# Reshaping a minibinder against a phage connector protein

The binder covered a largely hydrophobic helical surface on the phage gp6-like head-tail connector protein, bordered by charged side chains and an adjoining loop. All structures and outcomes here were computed, not measured, and remain unverified predictions.

Target sequence: MELNSLKKYLRIDHDLDDNLLLMLQEVAEKFILSSIEVKKTSDERFDYAVTLLVSSWYENRVATTTQALQEIPFGVTALIHQLRGLEHGSNTNE

Starting minibinder, 93 residues: SNEDMQKLNQLVQVLTIAVEVKQHSDSEELKKSARELVDGLLDLLEKLAAGGLTPEQIKEYAREVIRVMDKLSPAARERLKAQRAILEAMIAQ

Folding the sequences together gives this model.
Amino acid sequence: MELNSLKKYLRIDHDLDDNLLLMLQEVAEKFILSSIEVKKTSDERFDYAVTLLVSSWYENRVATTTQALQEIPFGVTALIHQLRGLEHGSNTNE
Amino acid sequence: SNEDMQKLNQLVQVLTIAVEVKQHSDSEELKKSARELVDGLLDLLEKLAAGGLTPEQIKEYAREVIRVMDKLSPAARERLKAQRAILEAMIAQ
Repeated sequence: MELNSLKKYLRIDHDLDDNLLLMLQEVAEKFILSSIEVKKTSDERFDYAVTLLVSSWYENRVATTTQALQEIPFGVTALIHQLRGLEHGSNTNE
Repeated sequence: SNEDMQKLNQLVQVLTIAVEVKQHSDSEELKKSARELVDGLLDLLEKLAAGGLTPEQIKEYAREVIRVMDKLSPAARERLKAQRAILEAMIAQ
């Protein structure tokens, strides 16, 4: 996914955090690929799941609560489940 | 797993704060120290996929980031005081 597409989704109109966003995107991509147990995927839901994770991390990076961000964004779990089913040809409902 | 996601979120939070510390560092020595922590945190993220990451490893990096933060200018420390509190809460868990 291109950085400009990610920034458009996040409504970012400056370049100040470009290096951070690229880093968060790479981390999200690796985590999702590991979770669906493939080296790559061409399905567009992959980019959407990455976008949701980065959005959660970026928007909450300055939260002042004593609770760490401990939850997967709700849509990410569903997308990982769908991507696993697509890539492995089985329907895994857990 | 939920435990793996919790570790991922904590480690990403420490990483993000380390990047901010690097951005607010006013000497090449402090920038180098912050960059080394960022690189180490990225290496720990690789280990999460392998299942070898412990909460103690995350906390140790949080302590190291605070050590660099405490060497920043007074203005930078004030700017990052919320981030410092987040790291302190993480260490205290």

At the outset, the binder's first helix lay across target L20, M23, F31, W57, R61 and I72. Its second helix met target M23, V27 and K30. Each variant was made from the best design so far, called the parent, and every numbered position belongs to the binder.

## 1. Positions 10, 13 and 45

After Q to K at position 10, Q to N at position 13 and L to A at position 45, predicted affinity improved. Neither glutamine had held a steady contact, but binder N13 now rested on target L69, while K10 only grazed the loop. Binder A45 still met target V27, and binder N9 gained a hydrogen bond to the target's E71 backbone. A closer fit to the loop may explain the gain. This variant became the parent.

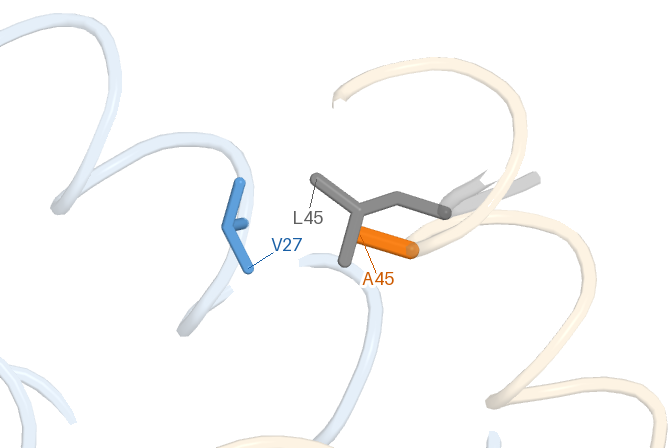
L to A at position 45 beside target V27, with the old side chain gray, the new one orange and the target blue. Only one of the repeated predictions is pictured each time, with dashes for its possible hydrogen bonds; some don't hold up in repeat predictions, and the text doesn't count them.

## 2. Positions 9, 16 and 86

Next came N to S at position 9, T to Y at position 16 and I to L at position 86, and predicted affinity worsened sharply. Binder N9 had hydrogen-bonded to target W57 and the backbone of L69 and E71; the shorter serine kept only the L69 bond. The tyrosine retained threonine's partners and the leucine reached target T64, so the lost bonds seemed the likeliest cause.

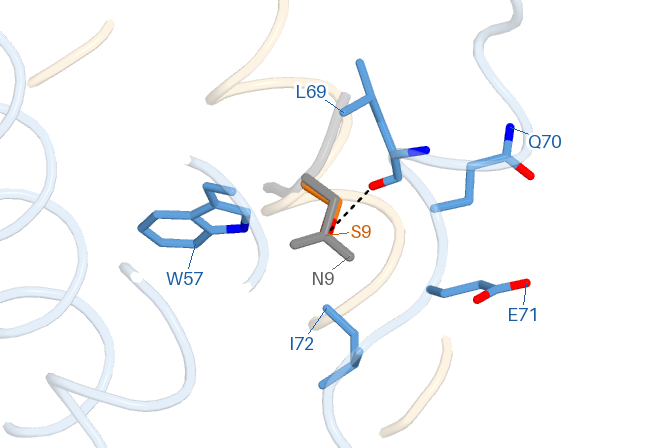
N to S at position 9, with target W57, L69 and E71.

## 3. Positions 38, 46 and 86

The variant with V to F at position 38, E to M at position 46 and I to A at position 86 fell far short of the parent in modelled binding. It could not be placed reliably on the target. Phenylalanine may have crowded target M23, where valine had fitted, and methionine could not replace the salt bridge to target K30.

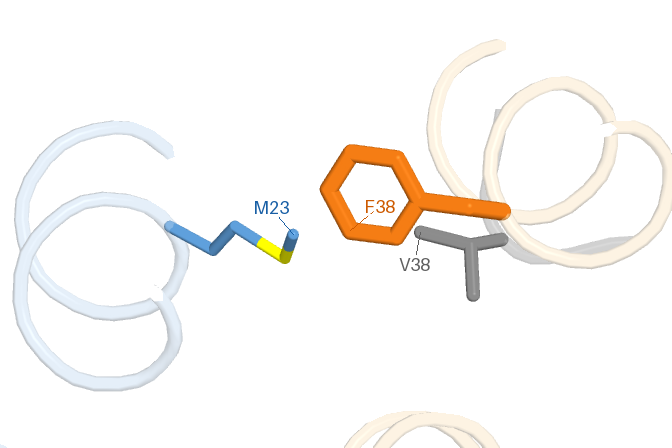
V to F at position 38 near target M23, with the variant laid onto the parent's pose.

## 4. Positions 6 and 46

Carrying Q to R at position 6 and E to A at position 46, the modelled complex appeared less stable than the parent. The glutamine had brushed the target's loop, whereas the arginine found no steady partner. Alanine gave up the salt bridge and most of the contact with target K30, a loss that apparently went uncompensated here.

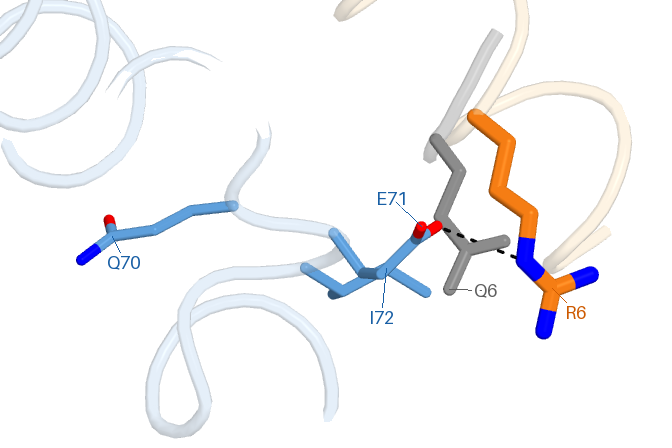
Q to R at position 6, with target Q70, E71 and I72.

## 5. Positions 2, 9 and 48

With N to T at position 2, N to L at position 9 and L to G at position 48, binding was expected to decrease steeply. No dependable pose emerged. A leucine side chain could not make binder N9's hydrogen bonds, and glycine removed the side chain that had lain against target F31, perhaps also loosening the second helix.

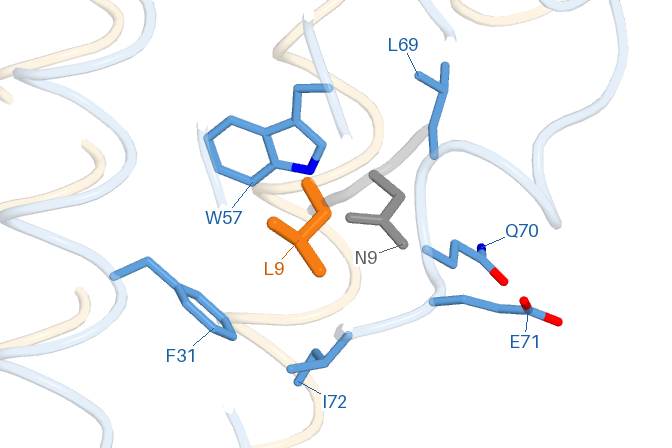
N to L at position 9, with target W57, L69 and E71.

## 6. Positions 6 and 17

Incorporating Q to R at position 6 and I to K at position 17 was predicted to boost affinity. This time the arginine lay against target Q70 and hydrogen-bonded to its backbone. The lysine reached the backbone of target R61, where isoleucine had made no lasting contact. Long hydrogen-bond donors suit exposed loop carbonyls, though variant 4 suggested that the arginine's fit depended on context. Both swaps were carried forward.

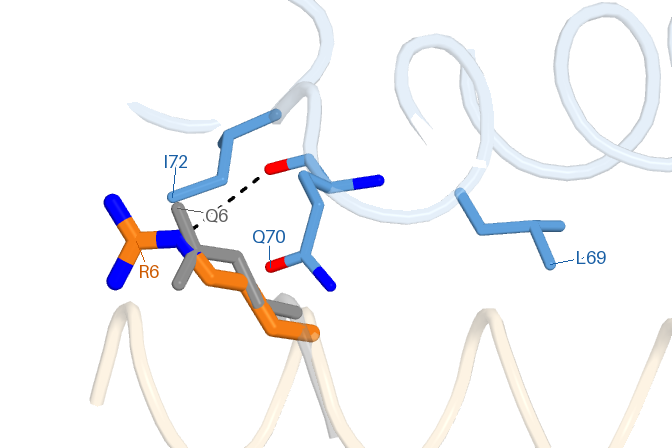
Q to R at position 6, with target L69, Q70 and I72.

## 7. Positions 17, 42 and 49

After K to Q at position 17, L to R at position 42 and A to M at position 49, predicted affinity was reduced. Glutamine kept the bond to target R61, and methionine added contacts with target V27 and S34. Arginine traded packing on target M23 for a salt bridge with E26. Binder L8 and A45 both left target V27, so lost hydrophobic packing may have outweighed the additions.

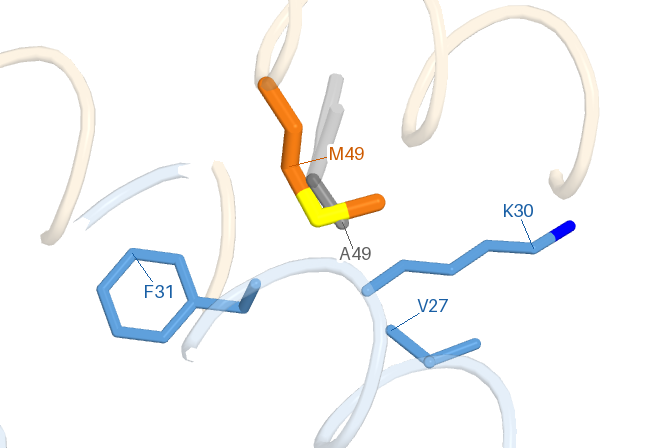
A to M at position 49, with target V27, K30 and F31.

## 8. Positions 9, 42 and 50

The swaps were N to E at position 9, L to I at position 42 and A to R at position 50, and computed affinity worsened greatly. The binder had no convincing placement. Glutamate cannot donate hydrogen bonds to backbone carbonyls as asparagine can, which made position 9 a suspect, although the other swaps could have disturbed contacts with target M23 and S34.

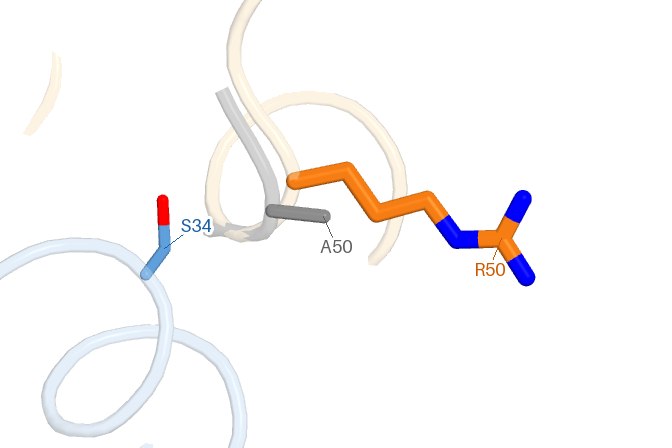
A to R at position 50 near target S34, with the variant laid onto the parent's pose.

## 9. Positions 13, 15 and 23

The variant with N to R at position 13, L to E at position 15 and Q to R at position 23 badly underperformed the parent in predicted binding. Its pose was too uncertain to read. The old residues had touched target L69 and, lightly, M23 and L16, so the new charges may have been poorly suited to these hydrophobic neighbours.

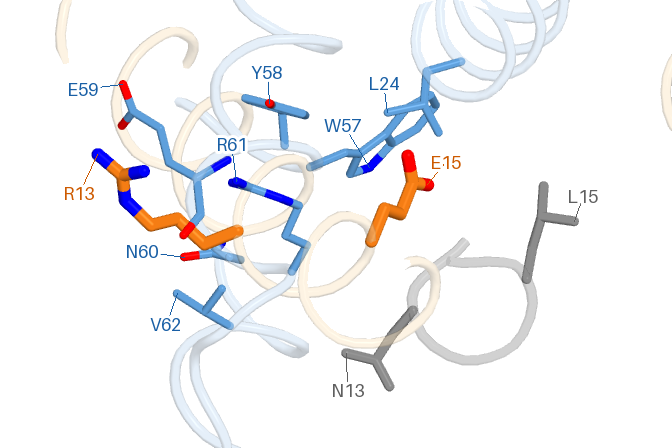
L to E at position 15 and N to R at position 13, laid onto the parent's pose, with target L24, W57 and R61.

## 10. Positions 45, 46 and 70

Carrying A to M at position 45, E to A at position 46 and D to E at position 70, the computed complex appeared more stable than the parent. Methionine offered target V27 a larger hydrophobic partner. Alanine still touched target K30, losing the salt bridge but also removing a negative charge close to target E26. That repulsion had appeared only with variant 6, which may explain the contrast with variant 4.

Position 70 stayed off the interface. Elsewhere, binder N2 gained a hydrogen bond to the target's I72 backbone, and binder V12 reached target L24. This variant became the parent.

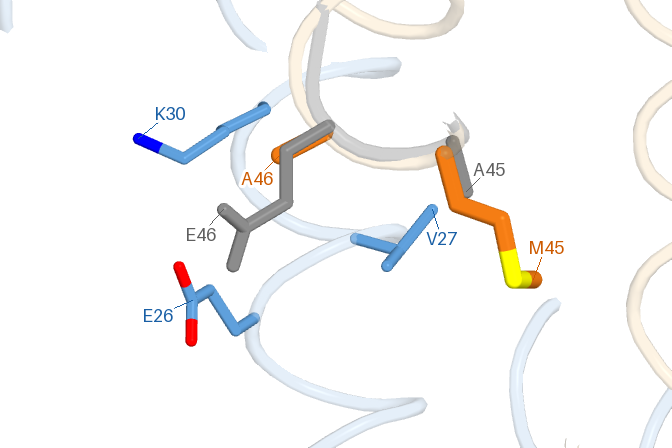
E to A at position 46 and A to M at position 45, with target E26, V27 and K30.

## 11. Positions 6, 12 and 15

With R to E at position 6, V to A at position 12 and L to T at position 15, binding was expected to drop far below the parent's. Glutamate lost the bond to the target's Q70 backbone. Alanine kept target W57 but no longer reached L24 or R61, and threonine largely withdrew from target L20 and M23. The smaller side chains probably left the interface underfilled.

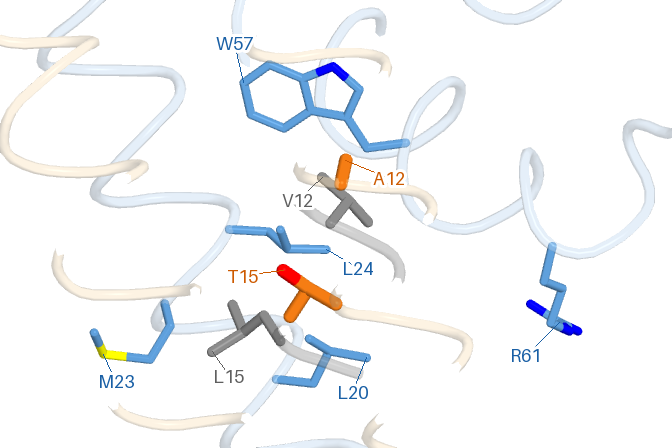
V to A at position 12 and L to T at position 15, with target L20, M23, L24 and W57.

## 12. Positions 2, 8 and 15

Incorporating N to L at position 2, L to W at position 8 and L to I at position 15 was predicted to reduce affinity severely. Positions 2 and 15 lost their steady contacts. Binder L8 had bridged target F31 and W57, whereas tryptophan met V27 and F31. The whole binder shifted, possibly to accommodate the larger ring.

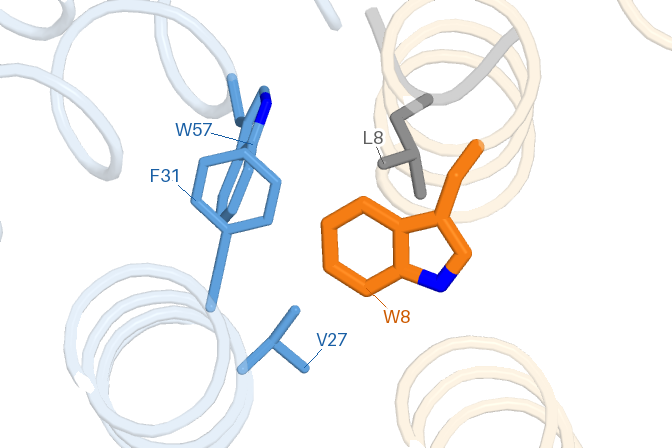
L to W at position 8 with target V27, F31 and W57, the parent laid onto the new pose.

## 13. Positions 10, 12 and 23

After K to Y at position 10, V to I at position 12 and Q to M at position 23, predicted affinity was much reduced. Tyrosine gained target L69, but isoleucine lost target R61 and methionine could not keep glutamine's bond to the target's L16 backbone. Binder N2 also released target I72. Losing hydrogen bonds at both ends of the first helix may have been the cost.

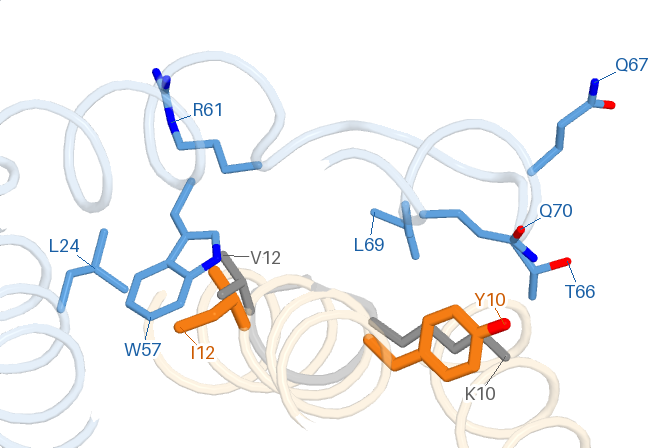
V to I at position 12 and K to Y at position 10, with target L24, W57, R61 and L69.

## 14. Positions 9, 16 and 49

This variant carried N to F at position 9, T to D at position 16 and A to V at position 49, and modelled affinity worsened markedly. Phenylalanine lay against the loop but forfeited the hydrogen bonds to target W57 and L69. Aspartate formed a salt bridge with target R61, and valine exchanged target V27 for a backbone bond to S34. These gains apparently could not make up for the losses.

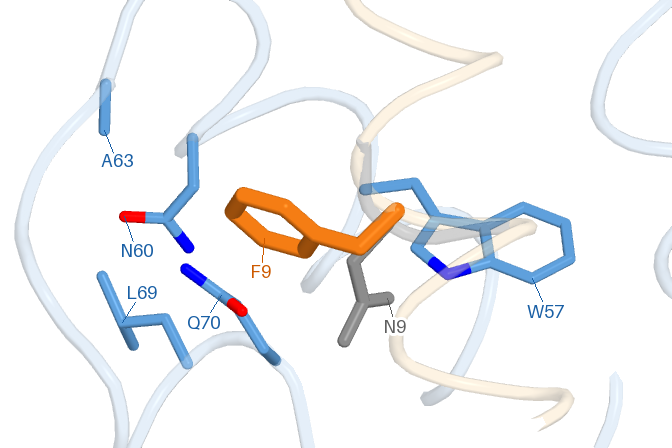
N to F at position 9, with target W57, N60, L69 and Q70.

## 15. Positions 1, 2 and 5

The variant with S to L at position 1, N to L at position 2 and M to W at position 5 trailed the parent by a wide margin in predicted binding. Binder L1 settled on target F31, but binder L2 lost the bond to the target's I72 backbone. Tryptophan reached target E71 and P73 while giving up W57, suggesting that flexible methionine fitted this site better.

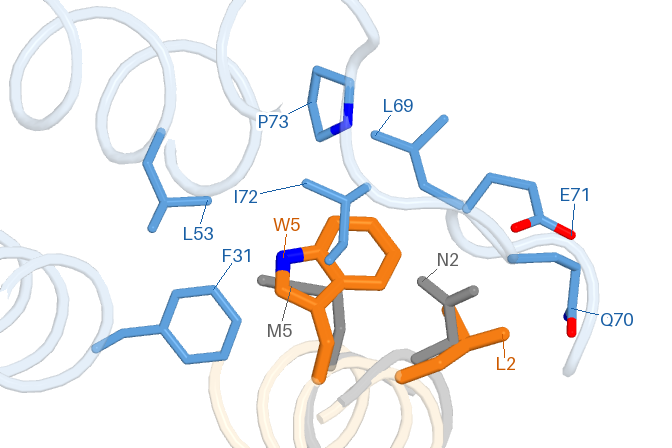
M to W at position 5 and N to L at position 2, with target F31, L53, I72 and P73.

## 16. Positions 1, 16 and 42

Carrying S to V at position 1, T to W at position 16 and L to W at position 42, the modelled complex appeared far less stable. Valine only skimmed the target. Both tryptophans kept the old partners, adding target L24 and Y58 at position 16, and target E26 and V27 at position 42. Yet binder N2 lost target E71 and I72, and binder M5 lost target W57, as though the bulk had unsettled the start of the helix.

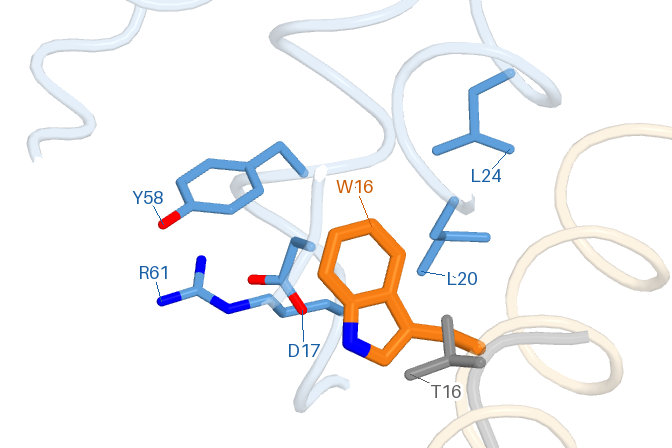
T to W at position 16, with target L20, L24, Y58 and R61.

## 17. Positions 8, 15 and 49

With L to A at position 8, L to F at position 15 and A to M at position 49, binding was expected to decrease greatly. Alanine fell short of target W57, phenylalanine exchanged target L20 for L24, and methionine left target V27 and K30. The pose shifted, perhaps because volume had been removed in one place and added in others.

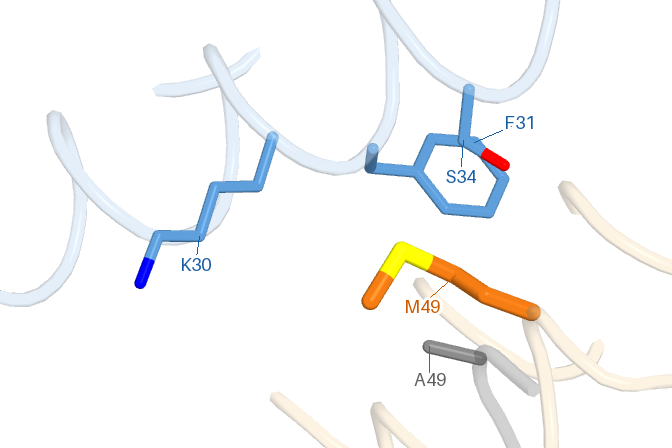
A to M at position 49 with target K30, F31 and S34, the parent laid onto the new pose.

## 18. Positions 2 and 6

Incorporating N to R at position 2 and R to L at position 6 was predicted to leave affinity about the same. Arginine replaced the bond to the target's I72 backbone with a salt bridge to E71, while leucine stayed against target Q70 without a hydrogen bond. The new charge pair may have offset those losses, and the parent was retained.

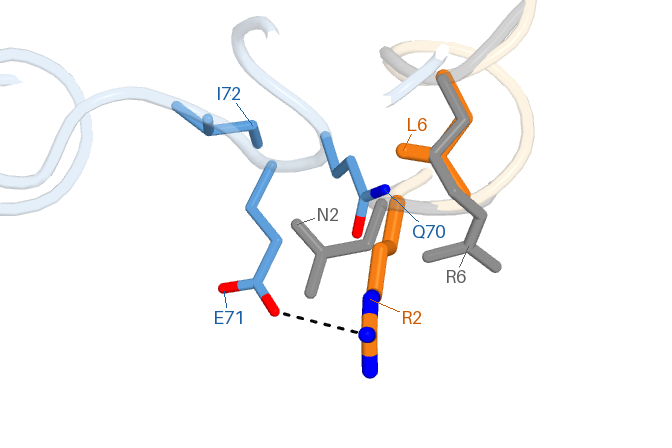
N to R at position 2 and R to L at position 6, with target Q70, E71 and I72.

## What the target wants from a binder

The best design was variant 10, whose predicted binding was far better than the start's, with a confidently modelled interface. It differed from the starting binder in carrying R6, K10, N13, K17, M45, A46 and E70.

Final sequence: SNEDMRKLNKLVNVLTKAVEVKQHSDSEELKKSARELVDGLLDLMAKLAAGGLTPEQIKEYAREVIRVMEKLSPAARERLKAQRAILEAMIAQ

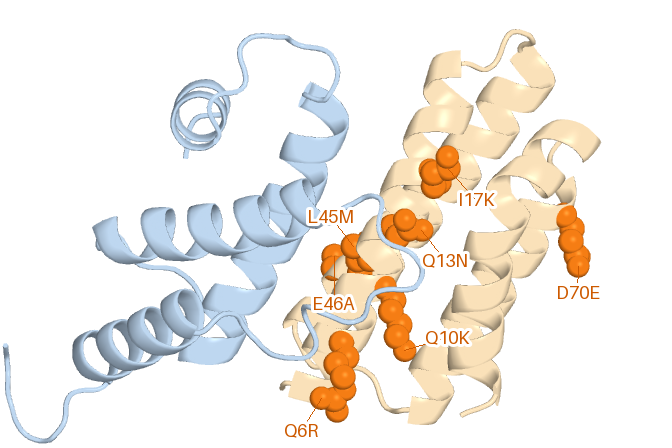
The final complex, with the target pale blue, the binder pale orange and side chains that differ from the start as orange spheres.

The predictions favor a first helix with moderately sized, mostly hydrophobic side chains: binder M5 and L8 on target F31 and W57, binder V12 on target L24 and W57, and binder L15, T16 and V19 over the target's L20 and M23 patch. On the second helix, they favor aliphatic residues at positions 38 and 42 against target M23, methionine at 45 against target V27, and small residues at 46, 49 and 50.

Around that core, they favor hydrogen bonds to the target's loop backbone, made by binder N2, R6, N9, N13 and Q23. Binder N9 also bonded to target W57, and every variant that replaced it fared far worse, whereas positions 2 and 6 tolerated a paired change.

Since swaps always came in groups, their individual roles remain inferences. Still, the predictions argue against crowding the interface with aromatic rings, shrinking positions 8 and 12, or placing charges against the target's hydrophobic surface.